Q: Which surface of the target does this binder cover?

A: It covers a patch of loops and neighboring helices, rich in arginine and aspartate, on the molybdopterin-guanine dinucleotide biosynthesis protein MobA from Myxococcota. All structures and binding outcomes here are computed, and none is measured.

Q: The target sequence is: MLAGIFVGGKGERLGGVPKGLLRTASGETLVDRWRAIFDELGVAHVLVGEHPAYASLGIETIADHDAEGASSQLGPLGGLVALLEHANRRGALALAVACDMPFVPASLVRRLLTAPDAPIVAPRRADRWETFFARHDASAVLPVARAHVAARTRALQALFDAAGAQALPLEPGEERALDDWDRQDDVATR

The starting design, a 63-residue minibinder, is: QLPPLQGPFETYEDFERARDAALRARGLDPDSSSREARLLRRRARDDYDDWDTARYRRLRAQQ

Computed backbone of the complex, before any changes:
Amino acid sequence: MLAGIFVGGKGERLGGVPKGLLRTASGETLVDRWRAIFDELGVAHVLVGEHPAYASLGIETIADHDAEGASSQLGPLGGLVALLEHANRRGALALAVACDMPFVPASLVRRLLTAPDAPIVAPRRADRWETFFARHDASAVLPVARAHVAARTRALQALFDAAGAQALPLEPGEERALDDWDRQDDVATR
Amino acid sequence: QLPPLQGPFETYEDFERARDAALRARGLDPDSSSREARLLRRRARDDYDDWDTARYRRLRAQQ
Repeated sequence: MLAGIFVGGKGERLGGVPKGLLRTASGETLVDRWRAIFDELGVAHVLVGEHPAYASLGIETIADHDAEGASSQLGPLGGLVALLEHANRRGALALAVACDMPFVPASLVRRLLTAPDAPIVAPRRADRWETFFARHDASAVLPVARAHVAARTRALQALFDAAGAQALPLEPGEERALDDWDRQDDVATR
Repeated sequence: QLPPLQGPFETYEDFERARDAALRARGLDPDSSSREARLLRRRARDDYDDWDTARYRRLRAQQ
């Protein structure tokens, strides 16, 4: 298993801070929170997306842009392909997570890791896949992802449908765990 | 509320320019960390995904 923590294209910044270095209410950075979960679970992990500010973290980083050239920007699909290629060279399954999901507990990650075999496993909410909380069989998904690159189809929703994604059932209380910090009001900071 | 972003988006960069223009039309810096800016960027991503998925389905139906 190889996890990719997606920190945003071209080192996305919010308020002058690289997104992965934004802090949760607990004081951890978004990236360090994911590292703690993956260290607990014994899952090897990398950053997907480059920024000089991440260099001091000592985490292996892979580029989130088209490695074939500068002819087009693939958006999130480019980073996913890079992760899947890296995982496939290691003979590993891949786990793709967005860095800005600070409410995901290790128990939910464990359920995703141990779900039955499928090309892709992800929660499905309101008829949309959670495309940045997903397990991939890299050998099964790469041919489909490469066909989408060739067709200039960049939406991950289309990829998940085409690859035959299977839904991870959510238990009561887990839907809020998948929220990014934009969706939840912080009542304590009124 | 804001109208959905509509294509065509020939490149992902075309989408990003359209998203950033929509933020600027609201008086927001495209890189703003405000709640309004974050919600608008998320809605723009959903609009892009819907457009691109619909485009993919049309291309498949022609084969």

What happens when Glu10, in a binder loop, goes to Asp?

A: The replacement is computed to be neutral, so the starting design remains the incumbent, the best so far. Glu10 only grazes target Arg154, whereas Asp10 hydrogen-bonds to it through the backbone. Binder Tyr12 also gains a backbone bond with target Gln73, without evident benefit.

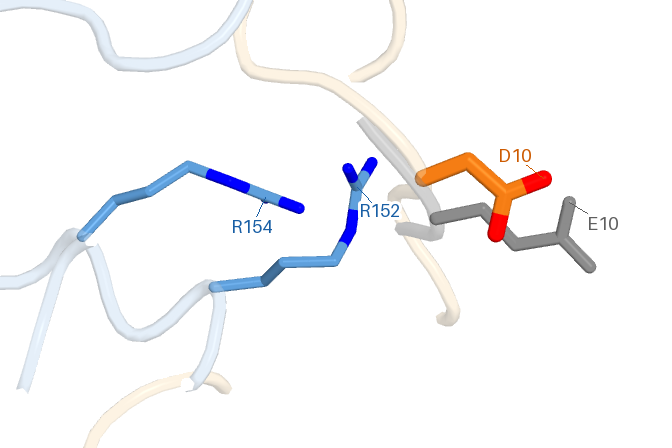
Glu10 to Asp near target Arg152 and Arg154, with the old side chain gray, the new one orange and target residues blue. These views use one predicted model apiece and draw its polar contacts as dashes; only those that persist from model to model count as bonds in the text.

Q: What about Thr11 to Asn in that loop, with Asp46 to Asn in helix 2?

A: This pair is computed to be favorable and makes the new incumbent. Thr11 hardly reaches target Arg154, while Asn11 rests against target Gln73 and hydrogen-bonds to it. Asn46 stays against target Arg128 but gives up the salt bridge. Binder Tyr12 gains a backbone bond to target Gln73, and binder Phe9 loses one to target Arg154. Better loop anchoring may help, but neither replacement can be credited alone.

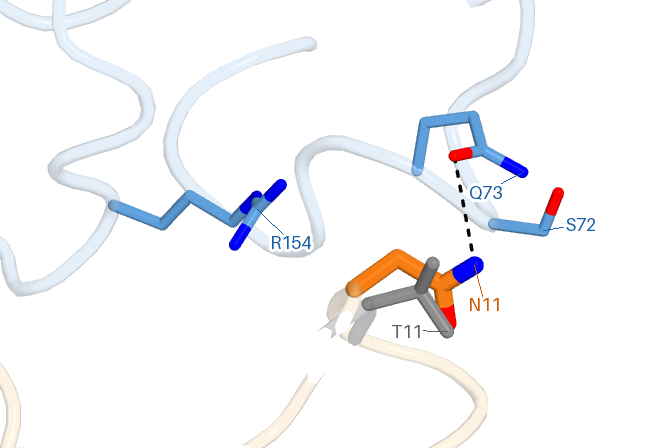
Thr11 to Asn beside target Ser72, Gln73 and Arg154.

Q: And Asn46 back to Asp, with Asp49 to Leu, both in helix 2?

A: That step is computed to be strongly unfavorable and is dropped. In the incumbent, Asn46 touches target Arg128, and Asp49 lies against target Ala155 and Gln157. The variant cannot be placed reliably. Since the starting design accommodates Asp46, suspicion falls on the nonpolar leucine.

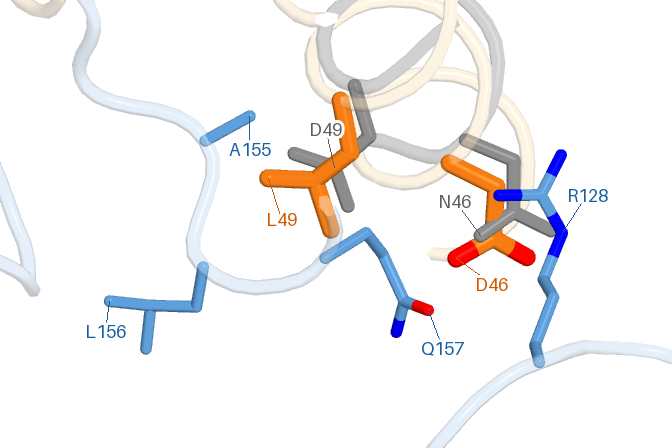
Asp49 to Leu and Asn46 to Asp, laid onto the earlier pose, near target Arg128, Ala155 and Gln157.

Q: How do Asp50 to Arg and Tyr56 to Phe fare, further along that helix?

A: Together they are computed to be strongly unfavorable, leaving the binding mode uncertain and the incumbent in place. Asp50 forms a salt bridge with target Arg128, so reversing its charge plausibly brings repulsion. Phenylalanine also lacks the hydroxyl of Tyr56, which hydrogen-bonds to target His148. Either loss could matter.

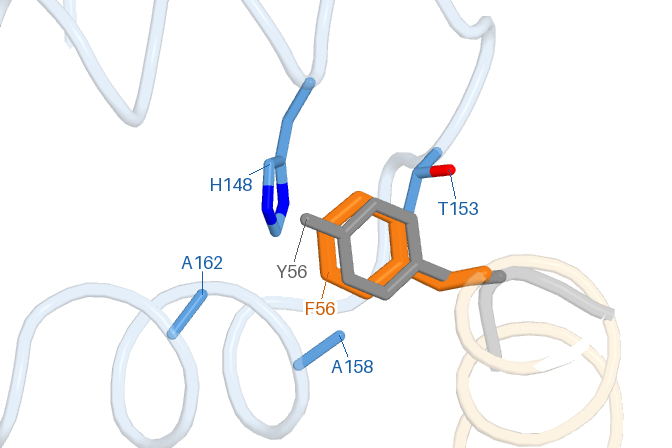
Tyr56 to Phe, laid onto the earlier pose, near target His148 and Thr153.

Q: What comes of Arg38 to Tyr with Asp52 to Gln, also in helix 2?

A: The result is computed to be unfavorable, and neither is kept. The binder adopts a different pose. Arg38 hydrogen-bonds to the backbone of target Trp181, whereas Tyr38 bonds to target Asp180 and lies against Asp179 and Asp182. Gln52 loses the bonds that Asp52 makes to the backbone of target Arg154 and Ala155. With the pose altered, the cause is hard to assign.

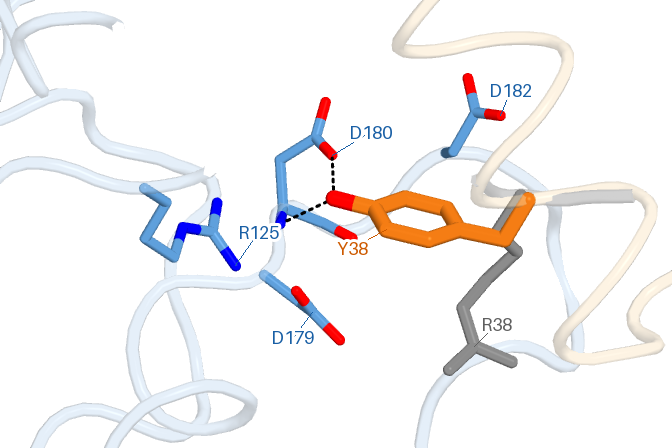
Arg38 to Tyr, with the old binder laid onto the new pose, near target Asp179, Asp180 and Asp182.

Q: And Tyr56 to Trp alone?

A: It is computed to make no real difference, so tyrosine stays. The larger ring keeps contact with target His148 and Thr153 and reaches Ala158 and Ala162, but loses the hydrogen bond to His148. Extra packing may offset that loss.

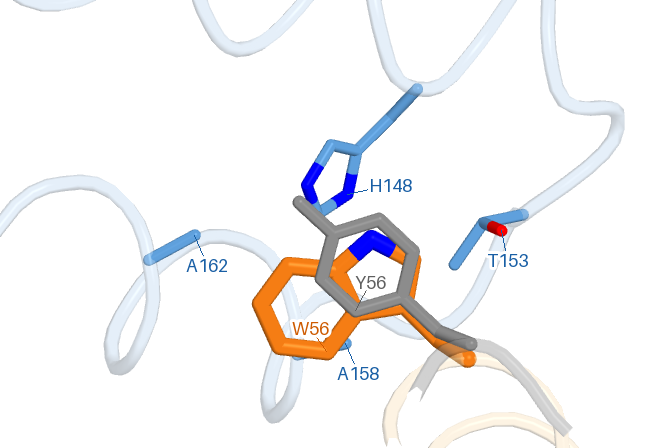
Tyr56 to Trp among target His148, Thr153, Ala158 and Ala162.

Q: What does Leu39 to Met do in helix 2?

A: This too is computed to be neutral, and the incumbent stands. Leucine just brushes target Asp182, and methionine has no consistent partner, suggesting a peripheral position. Contacts appear elsewhere, including a salt bridge from binder Glu16 to target Lys10, without changing the outcome.

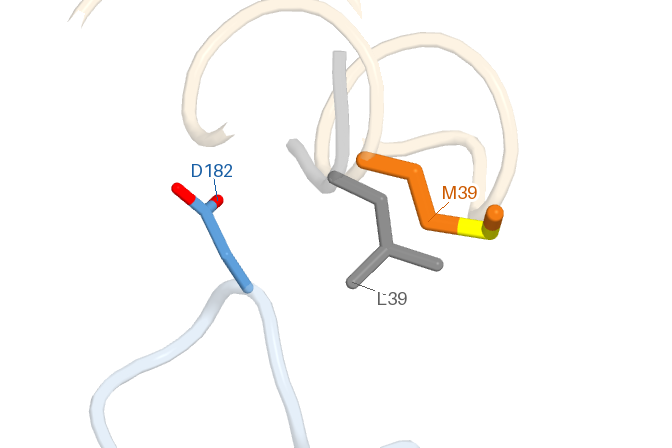
Leu39 to Met near target Asp182.

Q: How about Thr53 to Asp, in the same helix?

A: The replacement is computed to be strongly unfavorable and is discarded. Thr53 sits against target Ala158, but with aspartate no dependable pose emerges. Target Asp161 lies a helical turn from that alanine, so repulsion between carboxylates is a reasonable inference.

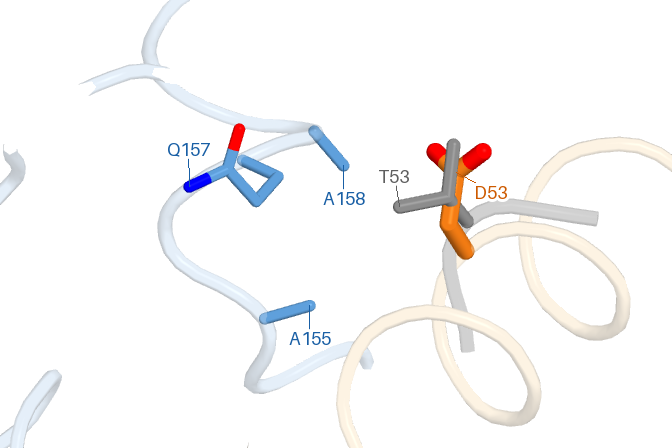
Thr53 to Asp near target Ala155, Gln157 and Ala158.

Q: And Asp49 to Ala by itself?

A: Alanine is computed to be unfavorable, so Asp49 remains. Its packing against target Ala155 and Gln157 dwindles to glancing contact with Arg128 and Ala155. A new salt bridge from binder Arg45 to target Asp182 does not compensate. This site seems to suit the reach and polarity of aspartate.

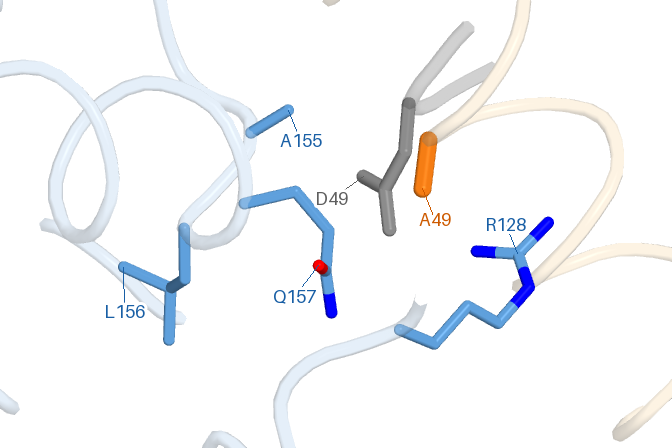
Asp49 to Ala near target Arg128, Ala155 and Gln157.

Q: What happens with Arg38 to Lys and Asp52 to Gly?

A: The step is computed to be favorable, and both enter the incumbent. Lys38 keeps the positive charge and the contacts with target Trp181, adds packing against target Leu14 and Asp182, and bonds to the Asp182 backbone. Gly52 surrenders the bonds to the backbone of target Arg154 and Ala155, so these appear dispensable here. Elsewhere, binder Glu16 gains a salt bridge to target Lys10, and binder Arg57 loses one to target Asp161. Lysine may fit this acidic edge better, but its effect is not isolated.

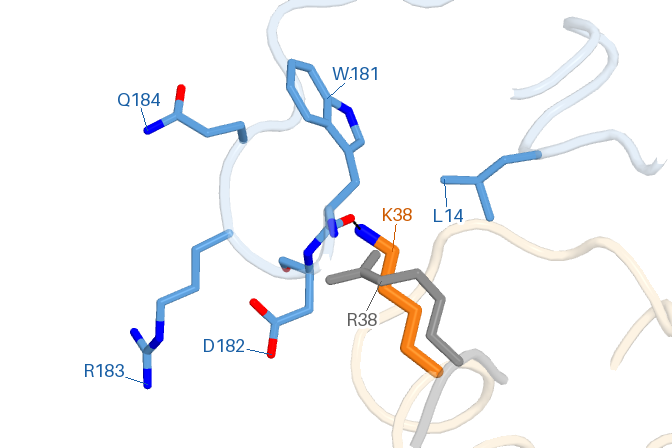
Arg38 to Lys beside target Leu14, Trp181 and Asp182.

Q: What about Arg35 to Ile with Arg42 to Trp, early in helix 2?

A: These are computed to be strongly unfavorable and are not carried forward. Isoleucine would remove a like-charge approach to target Arg183, but tryptophan cannot make the salt bridges from Arg42 to target Asp180 and Asp182. Lost charge pairing or added bulk may be responsible, though the variant has no trustworthy pose to inspect.

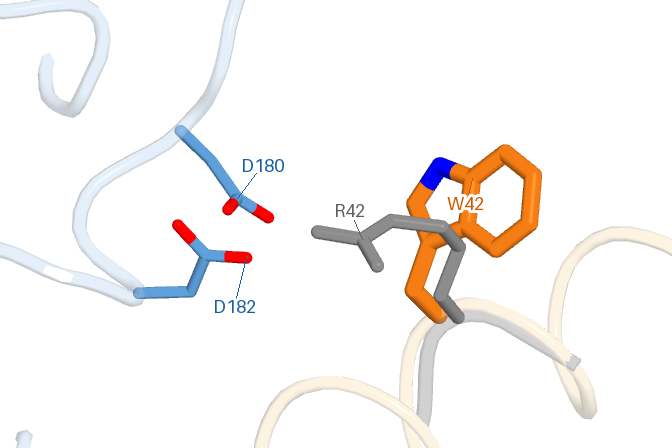
Arg42 to Trp, laid onto the earlier pose, near target Asp180 and Asp182.

Q: And Arg41 to Trp with Asp49 to Met, in that helix?

A: This combination is also computed to be strongly unfavorable, and the incumbent holds. Arg41 scarcely meets target Leu14, while Asp49 rests against target Gln157. The variant's placement is unresolved. The result fits a preference for aspartate at position 49, although tryptophan could contribute.

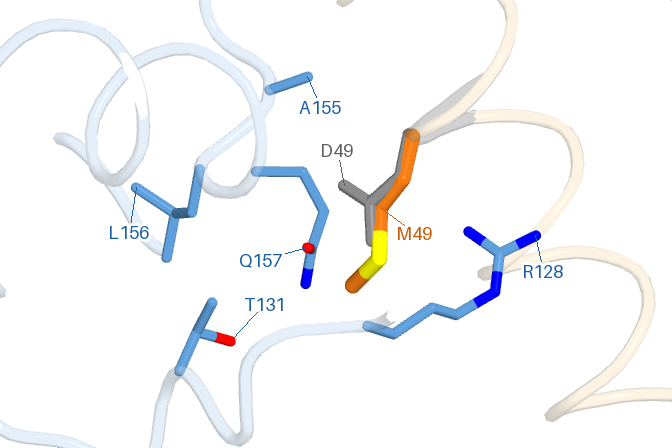
Asp49 to Met, laid onto the earlier pose, near target Arg128, Ala155 and Gln157.

Q: How does Asn11 back to Thr fare, with Glu13 to Leu in helix 1?

A: The pair is computed to be unfavorable and is set aside. Thr11 still touches target Gln73. Leu13 keeps the backbone bond with target Ser72 but no longer packs against it. These small contact changes do not clearly explain the result.

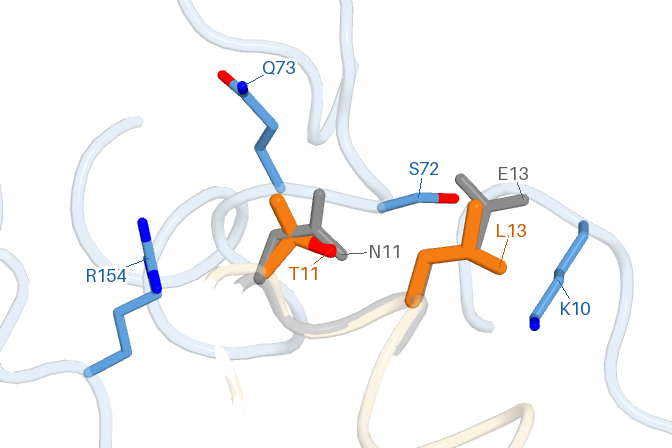
Asn11 to Thr and Glu13 to Leu near target Lys10, Ser72, Gln73 and Arg154.

Q: What does Thr53 to Arg do?

A: Arginine is computed to be favorable and joins the incumbent. Threonine by now only skims target Ala155, Gln157 and Ala158. The longer, positive side chain forms a salt bridge with target Asp161 and hydrogen-bonds to Gln157 and the Asp127 backbone, apparently outweighing its closeness to target Arg124. Pairing with Asp161 would also explain why aspartate fares so differently here.

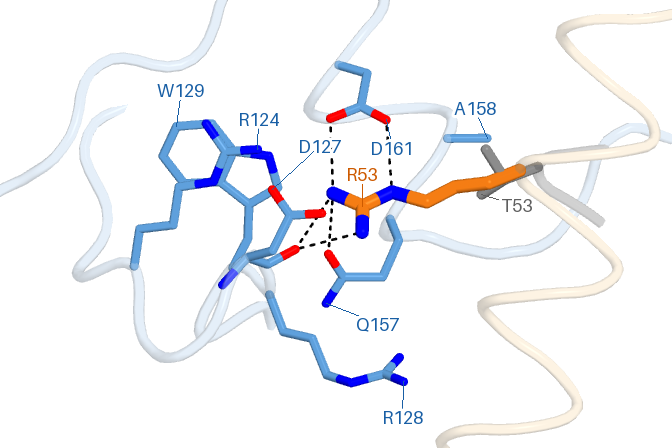
Thr53 to Arg among target Arg124, Asp127, Gln157 and Asp161.

Q: And Glu10 to Pro with Asn46 to Tyr?

A: That step is computed to be unfavorable, so neither is retained. Glu10 has a salt bridge to target Arg152 and a backbone bond to Arg154, whereas proline offers only a backbone bond to Arg152. Tyr46 lies against target Arg128 as asparagine does. The lost charge pair is a plausible cause, though unproven.

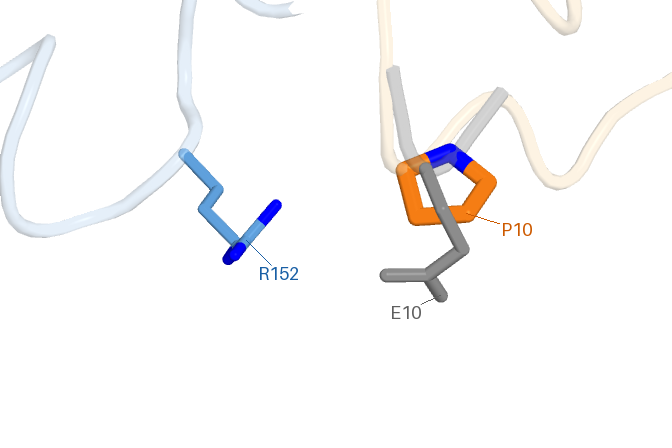
Glu10 to Pro beside target Arg152.

Q: What about Tyr56 to Trp on this incumbent?

A: Again it is computed to be neutral, and tyrosine is kept. Tryptophan stays against target His148 and Thr153 but trades Ala158 and Ala162 for Ala151. Either ring seems able to cover this patch.

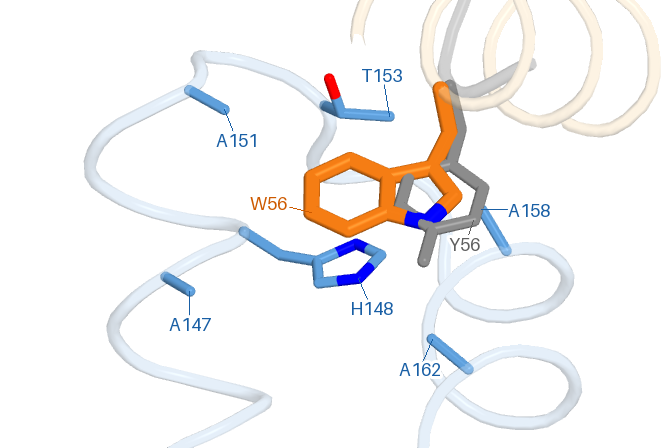
Tyr56 to Trp near target His148, Ala151 and Thr153.

Q: Which design is best overall?

A: It is the one carrying Thr11 to Asn, Arg38 to Lys, Asp46 to Asn, Asp52 to Gly and Thr53 to Arg. Against the start it is computed to be strongly favorable, with a confidently predicted interface.

Its sequence is: QLPPLQGPFENYEDFERARDAALRARGLDPDSSSREAKLLRRRARNDYDDWGRARYRRLRAQQ

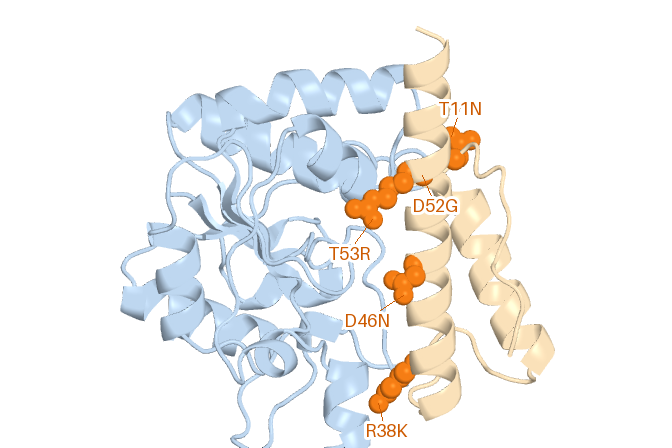
The whole final complex, with the target pale blue, the binder pale orange and side chains that differ from the start as orange spheres.

Q: What does this target want from a binder?

A: The predictions favor charges matched to their local partners along helix 2. Binder Lys38 pairs with target Asp185, binder Arg45 with target Asp180, binder Arg53 with target Asp161, and binder Asp50 with target Arg128. They also favor aspartate at position 49, against target Gln157, and accept tyrosine or tryptophan at 56, over target His148 and Thr153.

Around the start of helix 1, they favor polar side chains, with Glu10 facing target Arg152 and Asn11 between target Gln73 and Arg154. Binder Tyr12 covers target Leu74 to Pro76, and backbone bonds tie binder residues 12 and 13 to target Ser72, and binder Asp31 to target Gly15.

The clearest things to avoid are aspartate at 53 and alanine at 49. Paired replacements also argue, less directly, against reversing the charge at 50 or exchanging charged interface residues for bulky nonpolar ones.